An arginine on one strand of the target, the 60S ribosome subunit biogenesis protein NIP7, met the starting binder in several ways at once: it hydrogen bonded to a tyrosine, paired with a glutamate and lay against an isoleucine. Around it were other basic side chains, a hydrophobic patch and an asparagine-rich loop. The 86-residue minibinder covered this surface with its second and third helices.

Target sequence: MSILVVTANYFWPSFSRPRRMRRLTQEESDKVFAKLDQFVGDRKDELLKDHNIYLHNKNVFYVSNLLYKKVSNIPKKNIAMIGTHIGRFTRSDRFFLKVGALNVLSAYVTKKVWIKWSAEMNFLYGNNVLKSHVLRTTEDLKDRDVVFLYNPRDVLLGFGITARNMDSFNRADHNSLFIIKQCDKGEYIRNEATIL

Starting binder: GRRPSGLFDRLLLRVLKRQARRDLRRLRRFLKRFAASDKEARAVVEYIDETIREVDRATTVEEADQALDIYEILKDSAKDIKNRNQ

Predicted structure:
């Protein structure tokens, strides 16, 4: 989901006025790409062919180069944010992807988990995936792999990281954690005002 | 990950491991309140225990840093568990 917001300076308190969108520093870029490379690997140039990333108030936006050029004649103080919100930096300057990244990254994913119909709503309400929820997986899942989650009809639900590798998964108790949820599409419904 | 190559790297590793243990233990203590009645909370507590053992074995800054990332992700799970048990 892409968001373009244009605000007038005159409504912001002076000490809380939002900062302008800017390019990331090399250190910031390194942190963002440390997370993106888990999905895109060698296909980074493909991801950035017609887009770039920008920072605004700890939030990272994936912005079409064409859109960025089109807004170039708007005073930057009147532009709060544009593009797709793909993630954010925490107070401790750790970068995490957010729900807006799902559609941007879905074309790059090779590691997948399908969950049972009975587990779909549990996941969309923000819960993790237990062993008993799993329908099937792609091969060669290791600890802490990033995986996309699907319902049985291949509808993308979100992504997370594996809590254990396949050998450990096969031996684990049915109530053992398998996927730690990082993003779920239920977040769109819960946070509509935030995800414009 | 890269092994620490000097005294400063070893001190950084020790600091990060201490921080990760403290954060994970605090989160574990909070979630144990729900673990008897909420199998999701129980599963997360078990995973926190596994993660603490990984922190104890960690020999690189990268390994300790990953545990801090896991902590941040698990905080979201803890929020969801808290909200549904109120």
């Amino acid at each position: 989901m892409s968001i373009l917001v244009v605000t007038a300076n005159y409504f912001w308190p002076s000490f809380s006025r939002p900062r302008r969108m800017r390019r990331l520093t090399q250190e910031e870029s390194d942190k963002v790409f440390a997370k993106l490379d888990q999905f895109v690997g060698d296909r980074k140039d493909e991801l950035l062919k017609d887009h770039n990333i920008y920072l605004h108030n700890k939030n990272v936006f994936y912005v079409s180069n064409l859109l960025y050029k089109k807004v170039s004649n708007i005073p930057k103080k009147n532009i709060a944010m544009i593009g797709t919100h793909i993630g954010r930096f925490t107070r401790s300057d750790r970068f995490f992807l957010k729900v807006g990244a799902l559609n941007v990254l879905s074309a790059y994913v090779t590691k997948k988990v399908w969950i049972k119909w009975s587990a779909e709503m549990n996941f969309l309400y923000g819960n993790n995936v237990l062993k008993s929820h799993v329908l099937r997986t792609t091969e060669d899942l290791k600890d802490r792999d990033v995986v996309f989650l699907y319902n049985p009809r291949d509808v993308l639900l979100g992504f997370g990281i594996t809590a254990r590798n396949m050998d450990s998964f096969n031996r684990a108790d049915h109530n053992s954690l398998f996927i730690i949820k990082q993003c779920d599409k239920g977040e769109y419904i819960r946070n509509e005002a935030t995800i414009l | 990950g890269r092994r620490p190559s000097g005294l400063f790297d070893r001190l950084l590793l020790r600091v990060l491991k201490r921080q990760a243990r403290r954060d994970l233990r605090r989160l574990r203590r909070f979630l144990k309140r729900f673990a008897a009645s909420d199998k999701e909370a129980r599963a997360v507590v078990e995973y926190i225990d596994e993660t603490i053992r990984e922190v104890d074995r960690a020999t690189t800054v990268e390994e300790a840093d990953q545990a801090l990332d896991i902590y941040e992700i698990l905080k979201d799970s803890a929020k969801d568990i808290k909200n549904r048990n109120q």

All structures and changes in binding described here were computed, not measured. Each candidate was built on the best design so far, the incumbent, and compared with it. Substitutions always refer to the binder.

## Candidate 1: R84N

R84N brought no predicted change from the starting design. The arginine on helix 3 had hydrogen bonded to target N127, and the shorter, neutral asparagine did the same, suggesting that this contact needed no charge. The substitution was not kept.

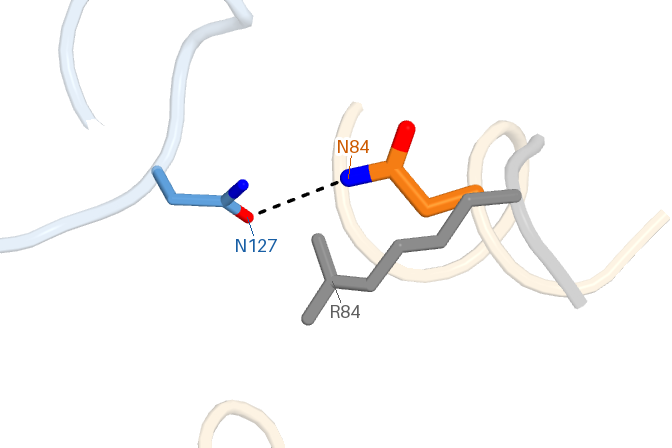
R84N beside target N127, with the old side chain in gray, the new one in orange and the target's residues in blue. Dashes in these pictures mark polar contacts in a single prediction; the description keeps to bonds found in a majority of the models.

## Candidate 2: S77R

The predicted outcome of S77R was a loss of binding. The small serine on helix 3 had hydrogen bonded to target N128. Arginine instead lay against target N128 and K181 and bonded to the lysine's backbone, bringing two positive charges close together. Binder E40 also changed partners, and binder Y47 lost its bond to target R144. Repulsion or bulk may have been responsible, and serine stayed.

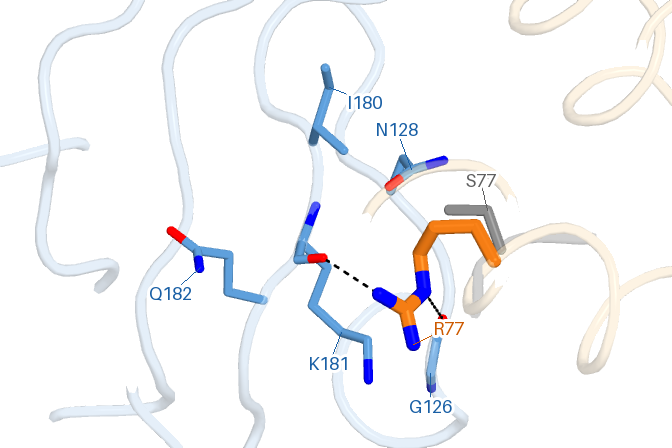
S77R with target G126, N128, I180, K181 and Q182.

## Candidate 3: E40Q

After E40Q, the binder was predicted to bind more tightly. The glutamate on helix 2 had hydrogen bonded to target N122 and touched N127 and L130. Glutamine settled against target N127 and N128, bonding to both the side chain and the backbone of N128. Its amide can donate as well as accept hydrogen bonds, which may have suited this loop. Binder K39 and I73 also gained contacts with target N175 and I180, respectively. This design became the incumbent.

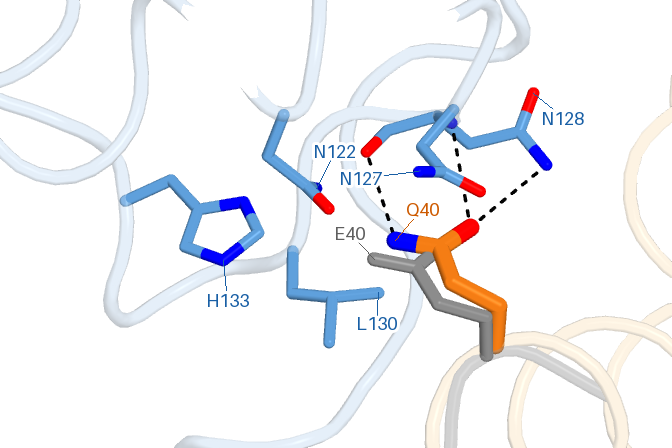
E40Q among target N122, N127, N128, L130 and H133.

## Candidate 4: Q40N+A43Y+Y47W+D80Y

Modelling indicated that Q40N+A43Y+Y47W+D80Y greatly weakened the interface. Binder A43 and Y47 had rested on the hydrophobic patch around target L177, while binder D80 had paired with target K181. Larger aromatic side chains may have crowded these sites, but the variant could not be placed reliably, so its contacts were unknown. It was dropped.

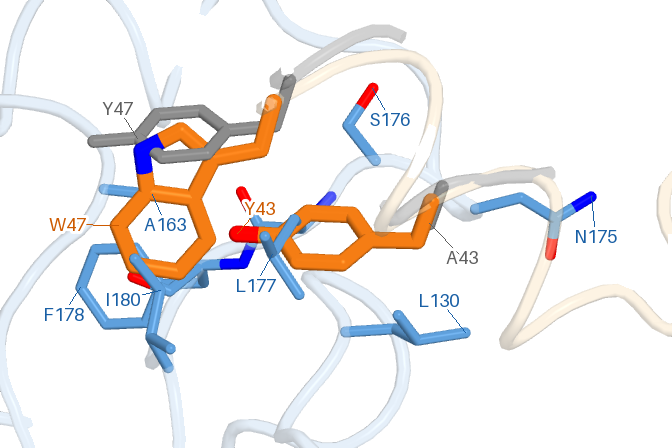
Y47W+A43Y laid onto the earlier design's pose, near target L130, A163, L177 and I180.

## Candidate 5: E63Q

E63Q came out level with the incumbent in predicted binding. Neither side chain at this helix 3 position made lasting contact with the target, so removing the charge probably mattered little. Glutamate was retained.

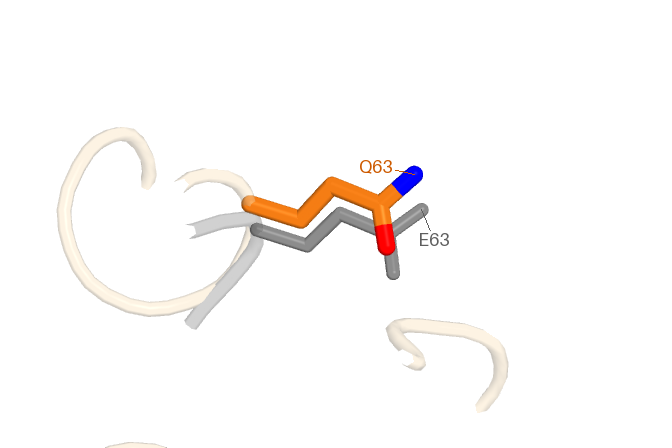
E63Q, with no target residue close enough to be drawn.

## Candidate 6: L31I+Q40D+T51N+I70L

The computed outcome of L31I+Q40D+T51N+I70L was no real change in binding. Aspartate reproduced the glutamine's bonds to target N128, hinting that the earlier gain owed more to those bonds than to losing a charge. Binder position 31 stayed off the interface, 51 still grazed target R144, and 70 still leaned on it. That arginine lost its links to binder Y47 and E54, but hydrogen bonds gained by binder K39, Y47 and Q66 may have compensated. The incumbent stood.

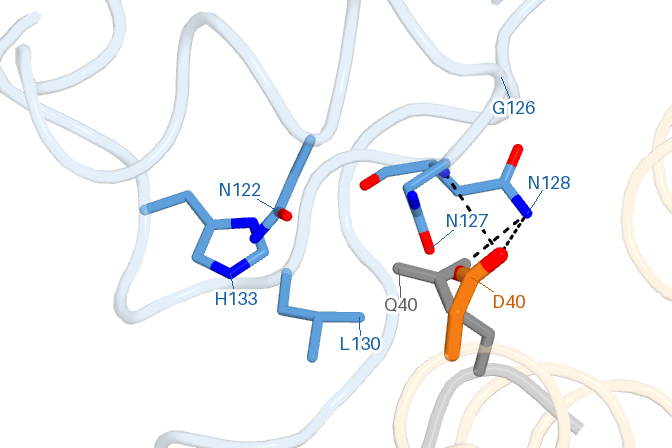
Q40D with target N122, N127, N128 and L130.

## Candidate 7: Q40T+E50D+D69I+I73F

After Q40T+E50D+D69I+I73F, the binder was expected to bind far more loosely. Binder D69 on helix 3 had formed salt bridges with target K35 and R94 and touched F96, whereas isoleucine found no steady partner. Binder T40 bonded to target N127 in place of N128, and binder F73 left target F96 to lie on I161, I180 and Q182. Binder D50 kept the bridge to target R164. The lost salt bridges were a plausible cause, though not an isolated one, and the set was discarded.

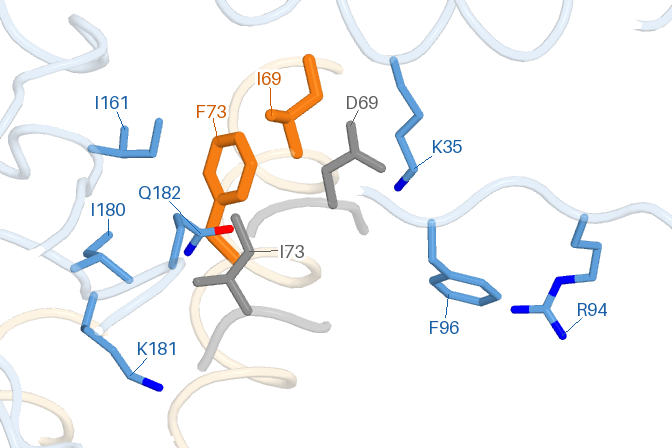
I73F+D69I with target K35, R94, F96, I161, I180 and Q182.

## Candidate 8: Q40S+Y47I+E54D+D69F

In the model, Q40S+Y47I+E54D+D69F severely weakened the interface. No trustworthy pose emerged, leaving only the old contacts as clues. The substitutions altered partners of target N128 and R144, took the ring off the hydrophobic patch and removed the acid facing target K35 and R94. Any of these could have contributed, and none was kept.

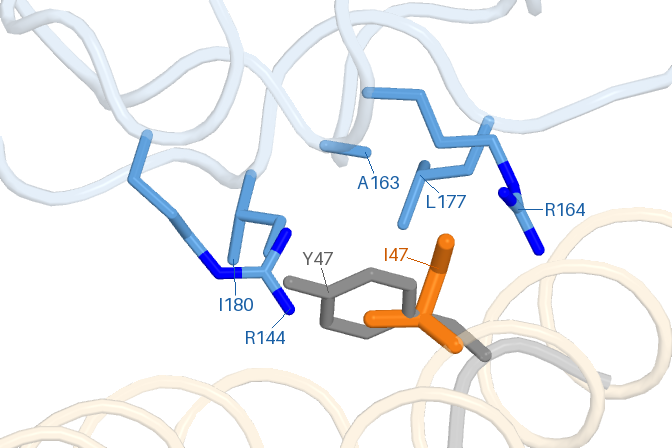
Y47I laid onto the earlier design's pose, with target R144, A163, R164, L177 and I180.

## Candidate 9: P4A+R33Q+I70L+D80N

P4A+R33Q+I70L+D80N was a predicted improvement on the incumbent. Binder positions 4, in a loop, and 33, on helix 1, had no stable target contact before or after. Binder I70 had pressed against target R144, while leucine only brushed R144, I161 and I180. Binder N80 stayed on target G126 but gave up the salt bridge to K181, and binder I73 lost contact with target I180. These contacts did not explain the gain, and no single substitution could be credited. All four passed into the new incumbent.

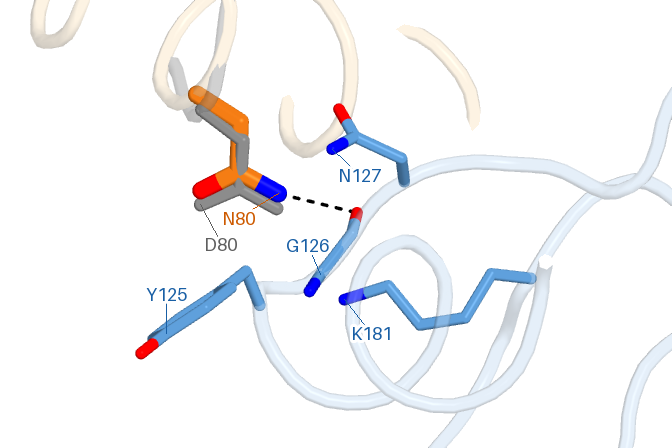
D80N beside target Y125, G126, N127 and K181.

## Candidate 10: Y47F+I52L+T60S+R84S

For Y47F+I52L+T60S+R84S, the predicted outcome was essentially unchanged binding. Phenylalanine lost the hydrogen bond to target R144 but nestled against it, along with A163, L177 and I180. Binder S84 let go of target N127, and binder positions 52 and 60 remained outside the interface. Both lost bonds therefore looked dispensable, at least in this combination, which was not adopted.

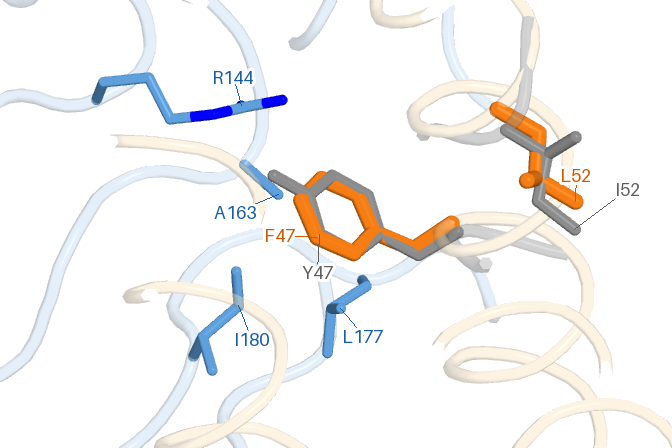
Y47F+I52L with target R144, A163, L177 and I180.

## Candidate 11: K39Y+A43T+E46S+Y47L

With K39Y+A43T+E46S+Y47L on helix 2, much looser binding was predicted. Binder L47 still reached target L177 and I180 but not A163 or R144, and binder T43 only skimmed target L177, where alanine had sat closely. Binder Q40 also lost its bond to the side chain of target N128. Binder Y39 made fuller contact with target L130 and N175, while binder position 46 remained uninvolved. A poorer fit over the hydrophobic patch may have outweighed what Y39 added. The incumbent was retained.

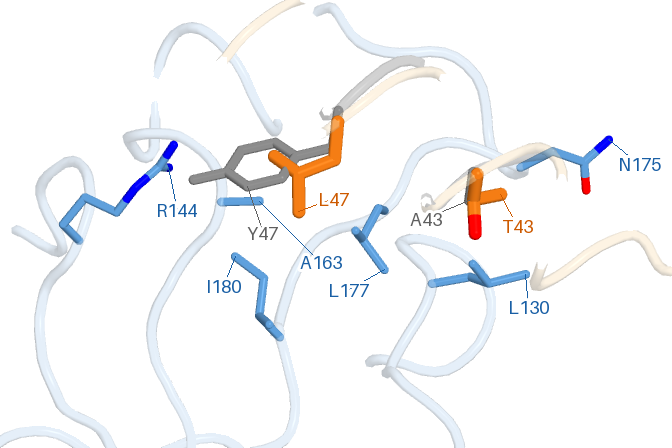
Y47L+A43T with target L130, R144, A163, N175, L177 and I180.

## Candidate 12: Y47F

According to the model, Y47F alone left the interface about as strong as before. The ring again lay against target R144, A163, L177 and I180 without the hydrogen bond. Since only the hydroxyl had been removed, this was direct evidence that it added little. Tyrosine stayed in the incumbent.

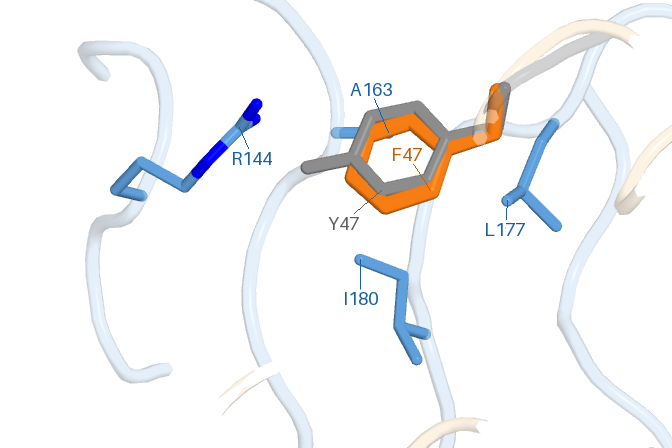
Y47F among target R144, A163, L177 and I180.

## Candidate 13: R3P+K39V+Q66D+K82Y

R3P+K39V+Q66D+K82Y roughly matched the incumbent in computed binding. Valine on helix 2 rested on target L130 and N175, which lysine had only grazed, and the other positions had no persistent target contact. The extra packing brought no evident benefit, and the set was left behind.

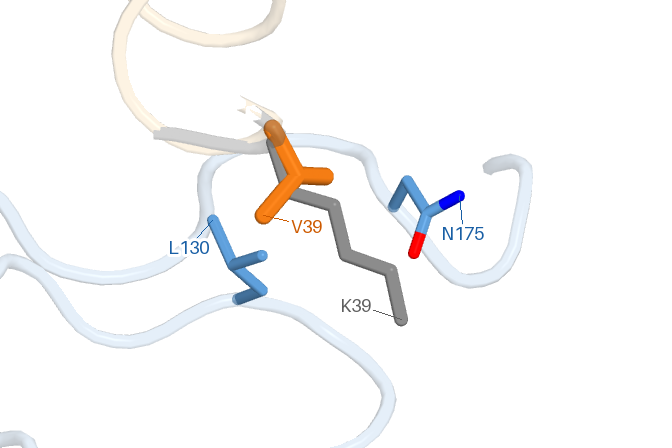
K39V beside target L130 and N175.

## Candidate 14: R84N

The predicted outcome of R84N, now on the updated incumbent, was again no real change in binding. Asparagine preserved the bond to target N127, and binder I73 regained contact with target I180. Arginine was kept.

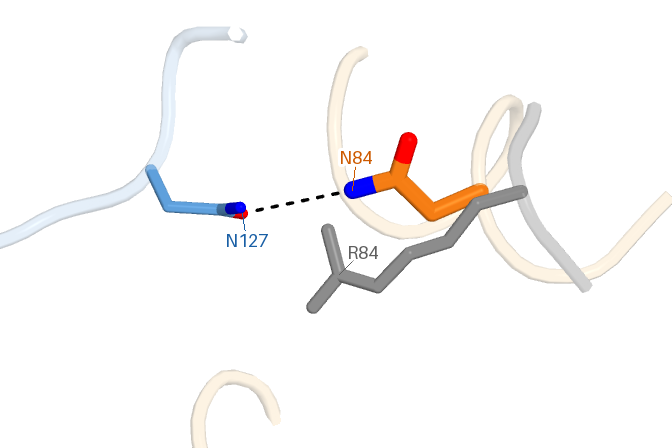
R84N next to target N127.

## Candidate 15: A43F+Y47M+D69R+S77N

After A43F+Y47M+D69R+S77N, the binder was predicted to hold far more weakly, and its position on the target was uncertain. D69R put a positive charge where an acid had paired with target K35 and R94, making repulsion a reasonable guess. The other substitutions changed residues facing the target's hydrophobic patch and N128, so the cause could not be narrowed down. None was carried forward.

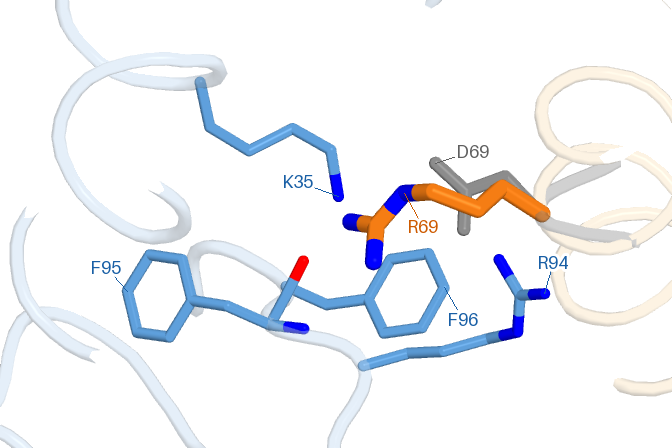
D69R laid onto the earlier design's pose, with target K35, R94, F95 and F96.

## What the target favored

The best design overall was candidate 9, which carried P4A+R33Q+E40Q+I70L+D80N relative to the start. It was predicted to bind better than the starting design, with a confidently modelled interface.

Final binder: GRRASGLFDRLLLRVLKRQARRDLRRLRRFLKQFAASDKQARAVVEYIDETIREVDRATTVEEADQALDLYEILKDSAKNIKNRNQ

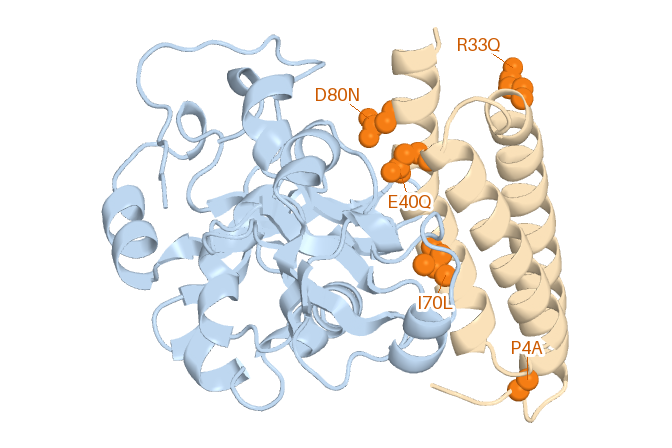
The final complex, with the target in pale blue, the binder in pale orange and side chains that differ from the start as orange spheres.

On binder helix 2, the predictions favored a residue at 40 that hydrogen bonds to target N128. Glutamine gave the only gain traced to one substitution, and aspartate was tolerated in combination. They also favored a small residue at 43 and tyrosine or phenylalanine at 47, over the target patch of A163, L177 and I180. Binder E50 and E54 supplied acids for target R164 and R144, though neither was varied alone.

On binder helix 3, the favored arrangement set D69 against target K35 and R94, with binder D65 also pairing with R94. Hydrophobic binder residues I73 and L74 covered target F96 and I180, and a small, polar S77 bonded to target N128. Binder positions 80 and 84 did not appear to need a charge.

The predictions argued against arginine at binder position 77, close to target K181. They also disfavored designs that enlarged A43, replaced Y47 with tryptophan or a nonaromatic side chain, or removed the acid at 69. Those last warnings all came from combined substitutions, so the share of each in the predicted losses remained an inference.